User: The target is a bacterial SUF system NifU family Fe-S cluster assembly protein.

Target sequence: MSLEDLYRSVILDHYRSARNKGTIENPDFHAIGDNPACGDQLEVFISFSKDGTVGDVKWNGEGCAICCASSSIMTESVKEKSKQQIFELCEKVKRLIKGEPLDPSEKDDLGELVVLEGVSKFPVRVKCATLPWVSIEIALQGKKEASTE

Starting antibody Fv, each chain numbered sequentially: VH: EVQLQESGPSLVKPSQTLSLTCSVTGDSIIWENWSWIRKFPGNKLEYMGYISFDEGTYYHPSLKSRISITRDTSKNQYYLQLNSVTTEDTATYYCASGSLIVWGAGTTVTVSS VL: DIVLTQSPATLSVTPGDSVSLSCRASQSVERKLHWYQQKSHESPRLLIKYASTRQSGIPSRFSGSGSGTDFTLSINSVETEDFGMYFCQQSYNDDRTFGGGTKLEIK

Computed backbone of the complex, before any changes:
């Protein structure tokens, strides 16, 4: 089975399950992400527990199948992480999706997320996949709006 | 850049099947939803349906008995088939991305005996 | 079935005028209402998505407002390139219904 078959399988699983889709009332951070190239628009919501790790995280909105699957993946991946760990994770994932180099230790840190390397070299698909990751970063910076542009 | 181009006949006889092709360049069709829309004389737009990322389809209820949307990922193309056409199917047909941001140039199909 | 009713059907204006185009849905579509422009011999062009978000590359003179059933596209100081057809479209359900259109024409 090819790497593309594995990537497709992961995308379908997360697209169908839509893990952590919903909203948070009075979240610690919230942002709206926009991808003009695909027309995707999503909201991200995050709240931290007293120990400084993620207590709850949700996403909501509409977008292409890749944007929705990436949102499901992102919200699963940030659970129980600190704000700083989330920034570090997002930086690596965005490089992976864009086809930028990661060394072997960085790929090991990503674990199952390395499957996202299968995103097309075409800018439209890259932007769809990166939107939730840009959105959570912008939310954690205290900003309200993010764009893949 | 993503580009879409419709191709197919400009004239179809009543009761025949209308078959159109959308050729996509600049992106792979495998990871997106892809739509067909038509514009009637008189400037009315109708959303006809889509084929999804996982090859599921949606068809407008008024067309469901006559329409089929399929794809061929090896050719990076997707297709419209509309059976049993009448003169009321005369329109300009567009292919478009699932978000309706990128549109083909459109192809005018006349249904006439 | 969701029906989108656009009014007026035709709007005749002089360049420099400011105008508002109406779209009314037969039931709530929340904010899942989008506006398209179609000029002669061109494909439709997305102007506004989700009621009020301007698409990239669209001039700031275009703006949208509304939610639920009542939506407005505003063009502040119409320019000569703005003449053509304007359609609203809903994405609340998969029918993805278009409105009947408003023709913006030179007076």
């Amino acid at each position: 089975m090819s790497l593309e078959d594995l990537y497709r399988s992961v995308i379908l699983d997360h697209y169908r399950s839509a893990r952590n889709k919903g909203t948070i009332e009075n979240p610690d951070f919230h942002a709206i992400g926009d991808n003009p190239a695909c027309g995707d628009q999503l909201e991200v919501f995050i709240s931290f527990s007293k120990d400084g790790t993620v207590g709850d995280v949700k996403w909501n909105g509409e977008g292409c199948a890749i944007c929705c699957a990436s949102s499901s993946i992102m919200t699963e991946s940030v659970k129980e992480k600190s704000k700083q760990q989330i920034f570090e994770l997002c930086e690596k994932v965005k490089r992976l999706i864009k086809g930028e180099p990661l060394d072997p230790s960085e790929k090991d840190d990503l674990g199952e997320l390395v499957v996202l390397e299968g995103v097309s070299k075409f800018p439209v698909r890259v932007k769809c996949a990166t939107l939730p990751w840009v959105s959570i970063e912008i939310a954690l910076q205290g900003k309200k709006e993010a764009s893949t542009e | 850049e993503v580009q879409l181009q419709e191709s197919g006949p400009s004239l179809v006889k009543p009761s025949q099947t209308l078959s159109l092709t959308c050729s996509v360049t600049g992106d792979s069709i495998i990871w997106e939803n892809w739509s067909w829309i038509r514009k009637f004389p008189g400037n009315k737009l109708e959303y006809m349906g889509y084929i999804s990322f996982d090859e599921g389809t949606y068809y407008h209820p008024s067309l469901k008995s006559r329409i089929s949307i399929t794809r061929d990922t090896s050719k990076n193309q997707y297709y419209l088939q509309l059976n049993s056409v009448t003169t009321e199917d005369t329109a300009t047909y567009y292919c478009a991305s699932g978000s309706l941001i990128v549109w083909g140039a459109g192809t005018t199909v006349t249904v006439s005996s | 079935d969701i029906v989108l009713t656009q009014s007026p059907a035709t709007l005749s204006v002089t360049p420099g005028d400011s105008v508002s185009l109406s779209c009314r849905a037969s039931q709530s579509v929340e904010r899942k209402l989008h506006w398209y422009q179609q000029k002669s011999h061109e494909s439709p062009r997305l102007l506004i998505k989700y009621a009020s978000t301007r698409q990239s590359g669209i001039p700031s003179r275009f703006s949208g407002s509304g939610s639920g059933t009542d939506f407005t596209l505003s063009i502040n100081s119409v320019e000569t390139e703005d003449f053509g057809m304007y359609f609203c479209q809903q994405s609340y359900n998969d029918d993805r219904t278009f409105g009947g259109g408003t023709k913006l024409e030179i007076k």

Advisor: All structures and outcomes here are computed predictions, with no experimental confirmation.

User: On the heavy chain (HC), W31 touches target E4, Y7, R8, I66 and R125, and HC F53 touches target I11, L12 and A65. What does HC W31F/F53V do?

Advisor: Predicted affinity is much higher, and this variant becomes the baseline. HC F31 sits among target L6, I11, I66, F122 and R125, forming backbone hydrogen bonds with A65 and I66. HC V53 contacts target I11, Y15 and A65, and its backbone bonds to Y7. Smaller hydrophobic side chains may let the loops settle closer, though neither mutation is isolated.

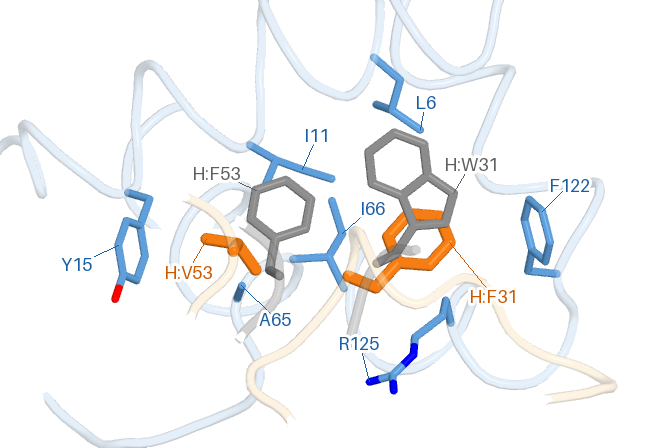
HC W31F/F53V, old side chains gray and new ones orange, with target residues including I11, I66 and F122 in blue. In every panel, a dashed line is a polar contact in that particular model; only those that persist from model to model count as bonds in the text.

User: HC D27 touches target V124 and forms a salt bridge with R125. What about HC D27A/V53A, which also trims the valine against target I11?

Advisor: It is predicted to bind much worse, and no reliable pose emerges. Alanine removes both a charge and hydrophobic surface, and either loss could matter.

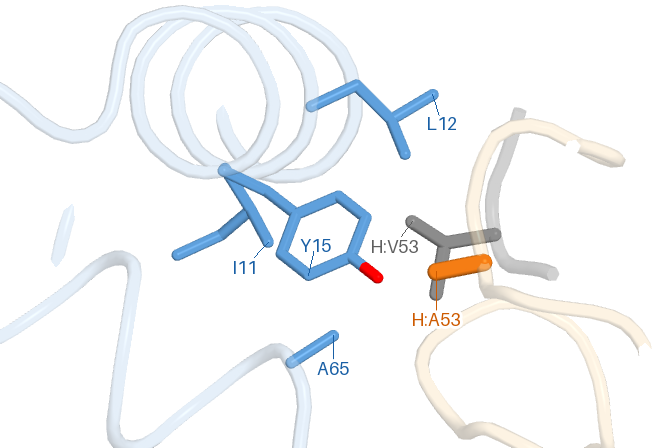
HC V53A with target I11, L12, Y15 and A65.

User: HC I30 rests on target L3, Y7 and I11, while HC E32 meets target C64 and pairs with R125. How does HC I30T/E32L fare?

Advisor: It comes out far behind in the prediction, without a dependable binding geometry. Threonine probably suits the hydrophobic patch poorly, and leucine cannot form the salt bridge.

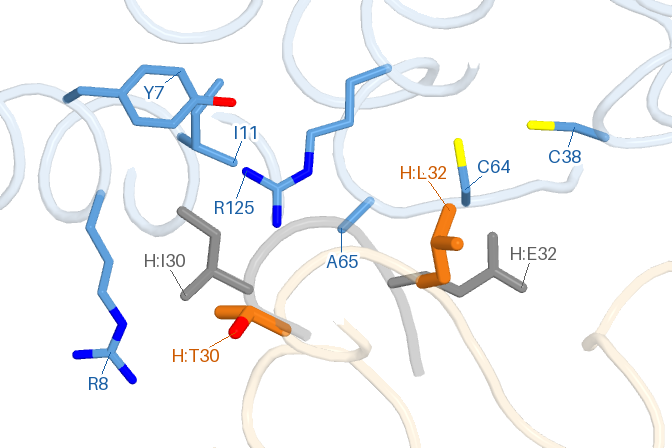
HC I30T/E32L with target Y7, I11, C64 and R125.

User: HC S28 touches target F122, and light chain (LC) T53 grazes target Q41. What happens with HC S28F/LC T53D?

Advisor: Predicted affinity is much lower. HC F28 adds target L3 and LC D53 hydrogen-bonds to target Q41, but HC D27 loses packing against target R125, as does HC I30 against target I11. The bulky ring may displace its loop.

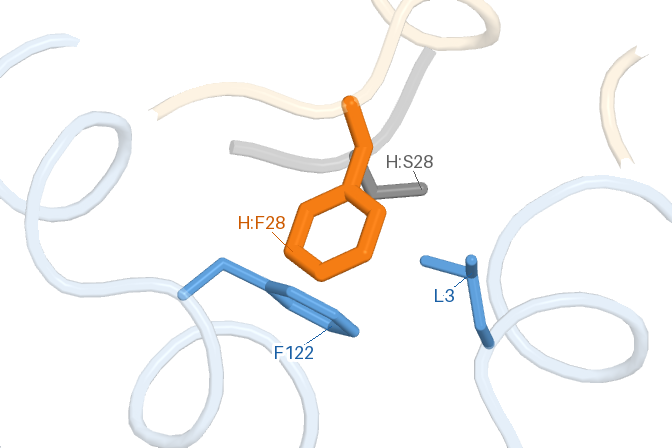
HC S28F with target L3 and F122.

User: HC I30F/LC Y50I changes the isoleucine on target L3, Y7 and I11, and a tyrosine hydrogen-bonded to target E62. What follows?

Advisor: The pair is expected to reduce affinity. HC F30 moves to target R8 and L12, LC I50 only brushes target Q41, and HC F31 loses its backbone bond to target I66. The ring seems to fit the original patch poorly, and isoleucine lacks tyrosine's hydroxyl.

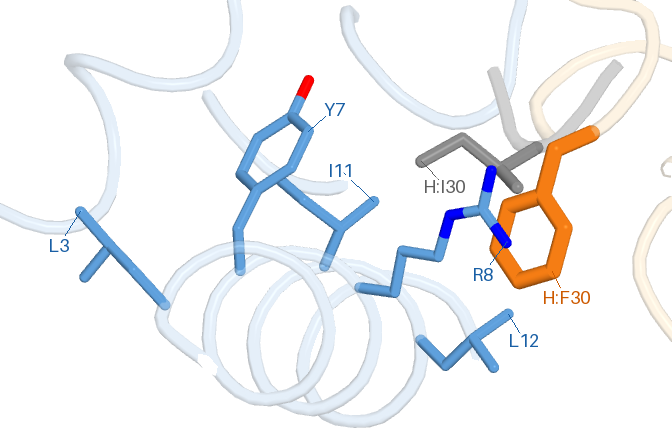
HC I30F with target L3, Y7, R8, I11 and L12.

User: HC D27 and LC K32 form salt bridges with target R125 and E62, respectively. And HC D27W/LC K32Y?

Advisor: This variant is predicted to bind worse. HC W27 lies against target L3, I66 and R125, while LC Y32 skims the area around target E62. The new aromatic packing apparently does not repay two lost charge pairs.

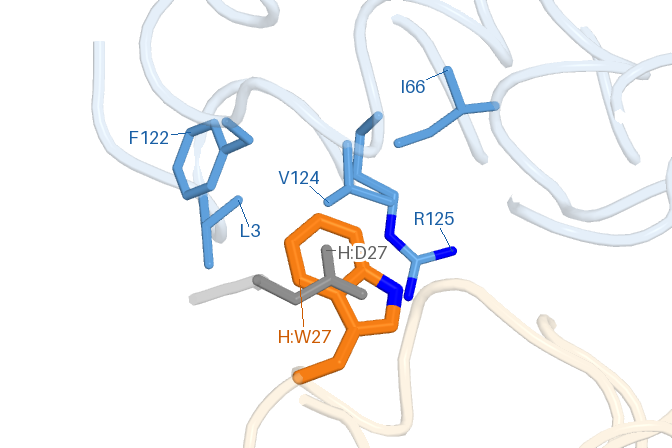
HC D27W with target L3, I66, V124 and R125.

User: HC S52 just reaches target Y15, and HC I101 sits on target C38. What does HC S52N/I101L change?

Advisor: Predicted affinity is about the same, so the baseline stays. HC L101 keeps target C38 and HC N52 settles against target Y15, while HC I30 and HC F31 lose target I11. The gains and losses may cancel.

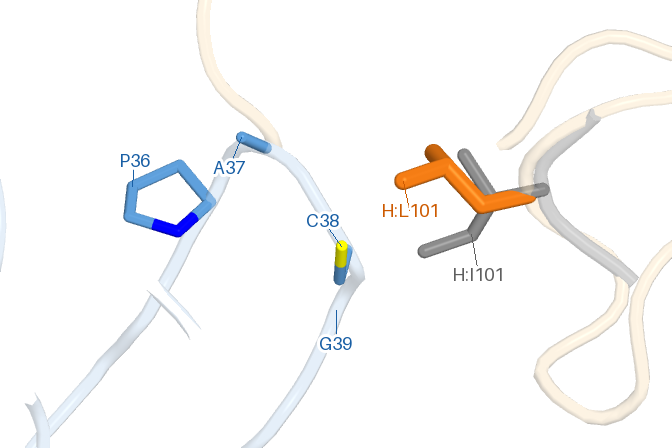
HC I101L with target P36, A37, C38 and G39.

User: How about HC D27G/V53K, replacing the partner of target R125 and the valine on target I11, Y15 and A65?

Advisor: It is expected to reduce affinity sharply. The pose is too uncertain to assign contacts. Plausibly, glycine gives up the salt bridge and loosens the loop, while lysine brings charge into a mostly nonpolar site.

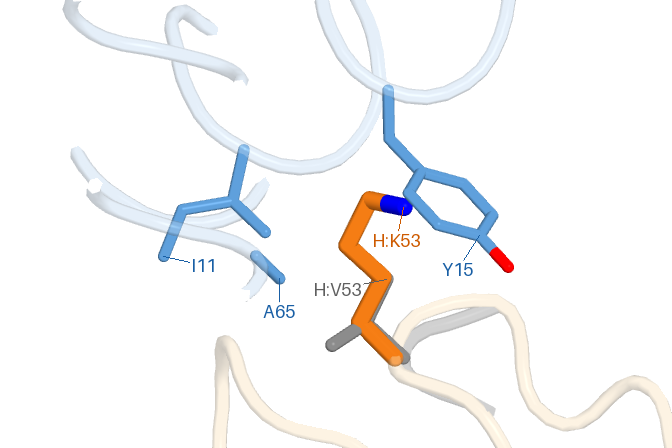
HC V53K, overlaid on the baseline pose, with target I11, Y15 and A65.

User: HC S28 touches target F122, and HC F31 fills the pocket including target L6, I11 and I66. What does HC S28G/F31Y do?

Advisor: The prediction puts it far behind. HC Y31 retains target I66, F122 and R125 but exchanges L6 and I11 for Y7, and HC G28 hardly reaches target F122. The pocket may disfavor a hydroxyl, or glycine may make the loop too flexible.

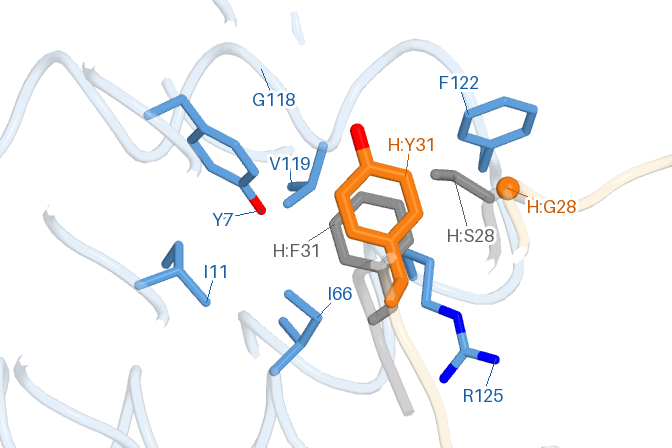
HC S28G/F31Y with target Y7, I11, I66, F122 and R125.

User: What of HC I30V/E32I, at the contacts with target L3, Y7 and I11, and with C64 and R125?

Advisor: Predicted affinity is far lower. HC V30 touches target R8 instead of the hydrophobic patch. HC I32 contacts target C64 and R125 without a salt bridge. As with HC I30T/E32L, lost packing and lost charge are both plausible causes.

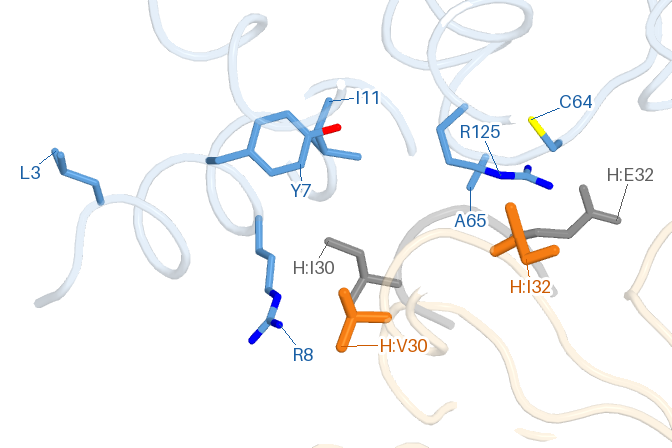
HC I30V/E32I with target L3, R8, I11, C64 and R125.

User: HC D27N/I101E alters the partners of target R125 and C38. How does it compare?

Advisor: It is predicted to bind far worse, with no trustworthy placement on the target. Asparagine keeps aspartate's shape without its charge, and glutamate puts a charge at a nonpolar contact. Either could be responsible.

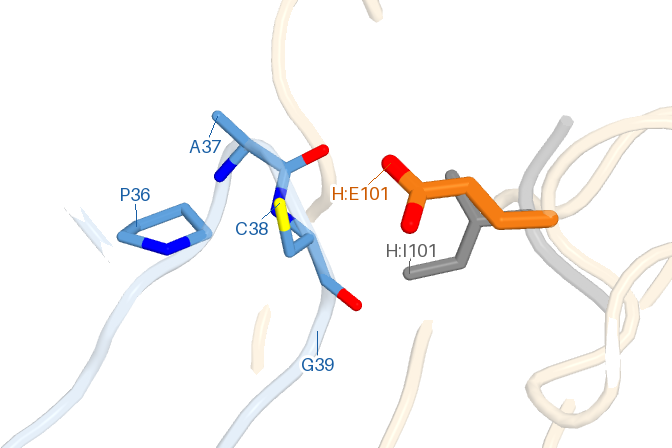
HC I101E with target P36, A37, C38 and G39.

User: HC E32D/I101V shortens the glutamate on target C64 and R125 and the isoleucine on target C38. What is the result?

Advisor: It is expected to enhance affinity, and both mutations join the baseline. HC D32 keeps target C64 and the salt bridge while adding packing against R125. HC V101 still touches target C38, and HC F31 gains target V119. Shorter side chains with unchanged chemistry may allow a closer fit.

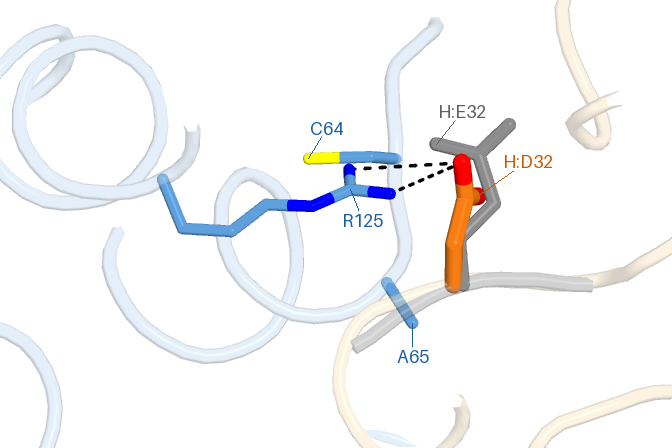
HC E32D with target C64, A65 and R125.

User: HC V53 contacts target I11, Y15 and A65, while HC D54 grazes target Y7, L12, Y15 and R16. And HC V53I/D54G?

Advisor: Predicted affinity is lower than the new baseline's. HC I53 keeps its backbone bond to target Y7 but loses I11, and HC G54 makes only marginal contact. Isoleucine may be too large here, or glycine may destabilize the loop.

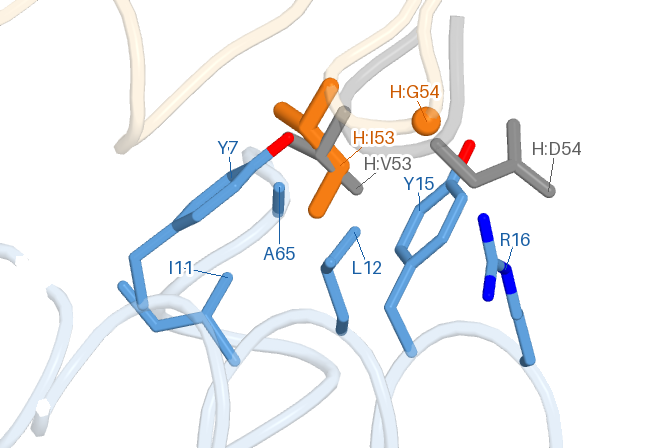
HC V53I/D54G with target Y7, I11, Y15, R16 and A65.

User: HC S28 lies against target F122, and LC T53 brushes target D34 and Q41. How does HC S28D/LC T53G do?

Advisor: It comes out behind in the prediction. HC D28 gains a salt bridge with target R8, but HC I30 loses target L3 and Y7, and LC G53 has no consistent contact. The new charge pair may pull the heavy-chain loop out of place.

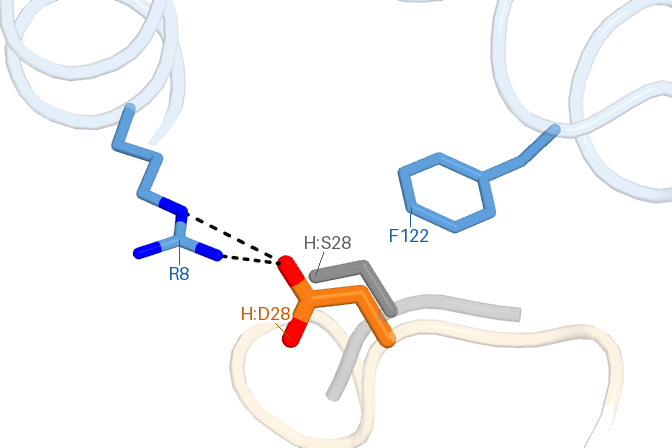
HC S28D with target R8 and F122.

User: HC D32 pairs with target R125, and HC S99 hydrogen-bonds to the backbone of target C38. What about HC D32Y/S99T?

Advisor: A large reduction in affinity is expected. HC Y32 replaces the salt bridge with a hydrogen bond, and HC T99 trades its bond to target C38 for packing on E62. HC D27 also loses packing against target V124 and R125, suggesting that added bulk disturbs neighboring contacts.

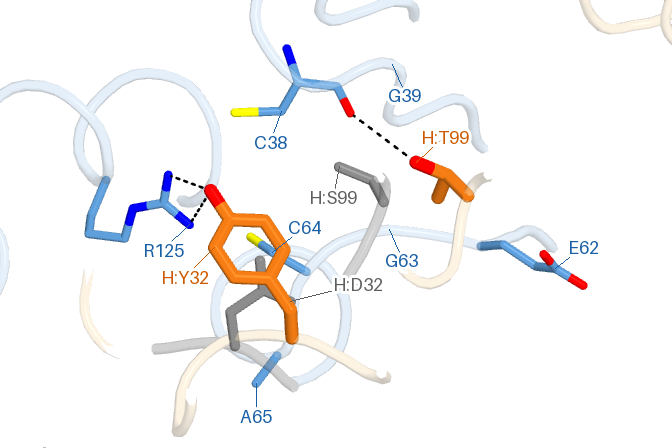
HC D32Y/S99T with target C38, E62, C64 and R125.

User: HC D54 sits loosely near target L12 and Y15, and LC Y50 contacts target Q41 and E62. What comes of HC D54L/LC Y50N?

Advisor: This pair is predicted to bind much worse. HC L54 meets target L12 and Y15, and LC N50 bonds to target Q41 but leaves E62. HC I30 loses target L3, Y7 and I11. Both the missing ring and that lost patch could contribute.

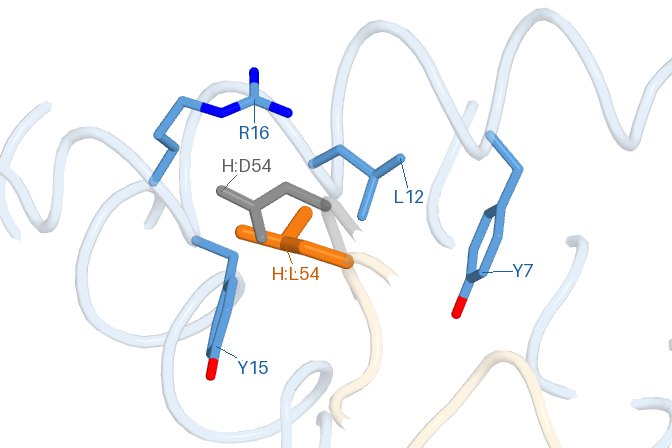
HC D54L with target Y7, L12, Y15 and R16.

User: HC I29 has no stable target contact, while LC Y50 lies on target Q41 and hydrogen-bonds to E62. What does HC I29L/LC Y50W do?

Advisor: It comes out ahead in the prediction and becomes the baseline. LC W50 covers target Q41 and E62 and now hydrogen-bonds to the G39 backbone, while LC S56 gains bonds to the backbone of target P36 and A37. The larger ring and its NH donor are a likely explanation. HC L29 still makes no stable contact, though an indirect contribution remains possible.

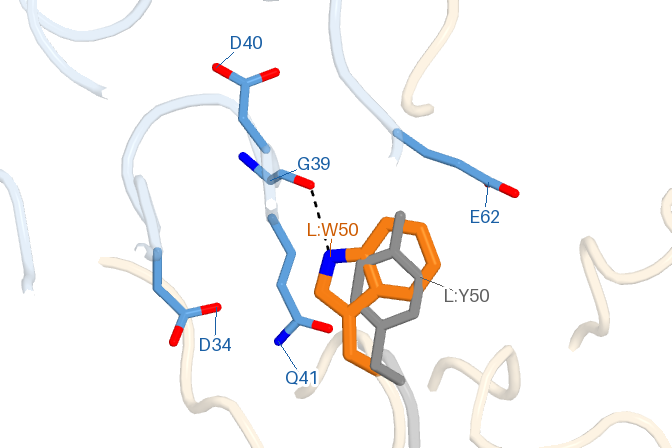
LC Y50W with target D34, G39, D40, Q41 and E62.

User: Which design is best overall?

Advisor: The one carrying HC I29L/W31F/E32D/F53V/I101V and LC Y50W. Its predicted affinity is far higher than the starting design's, and its interface is modelled with confidence.

Final sequence: VH: EVQLQESGPSLVKPSQTLSLTCSVTGDSLIFDNWSWIRKFPGNKLEYMGYISVDEGTYYHPSLKSRISITRDTSKNQYYLQLNSVTTEDTATYYCASGSLVVWGAGTTVTVSS VL: DIVLTQSPATLSVTPGDSVSLSCRASQSVERKLHWYQQKSHESPRLLIKWASTRQSGIPSRFSGSGSGTDFTLSINSVETEDFGMYFCQQSYNDDRTFGGGTKLEIK

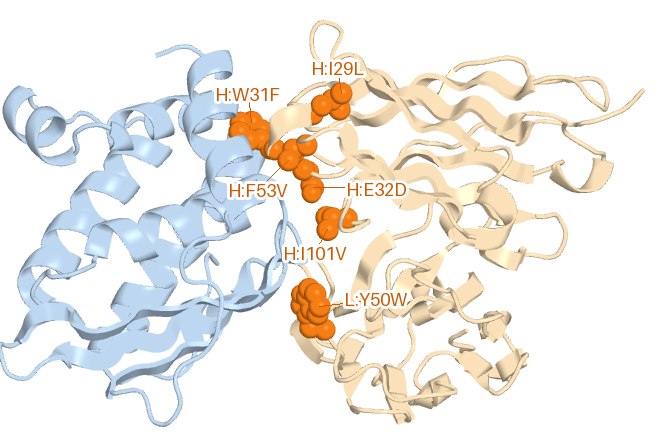
The final complex, target pale blue and binder pale orange, with side chains that differ from the start as orange spheres.

User: What does this target want from a binder?

Advisor: The predictions favor a closely fitted first heavy-chain loop. HC F31 fills the hydrophobic pocket around target I66 and F122, HC I30 covers target L3, Y7 and I11, and the acidic HC D27 and HC D32 both pair with target R125. Compact residues suit the surroundings: HC S28 by target F122, HC V53 on target I11, Y15 and A65, and HC S99 and HC V101 at target C38. On the light chain, they favor an aromatic hydrogen-bond donor at position 50 and a positive LC K32 facing target E62.

They disfavor variants that remove those salt bridges, add bulk at HC 28, 30 or 32, or put polar groups on the hydrophobic contacts. A new contact often comes at the cost of established ones. Because the mutations come in pairs, each single-position preference remains an inference.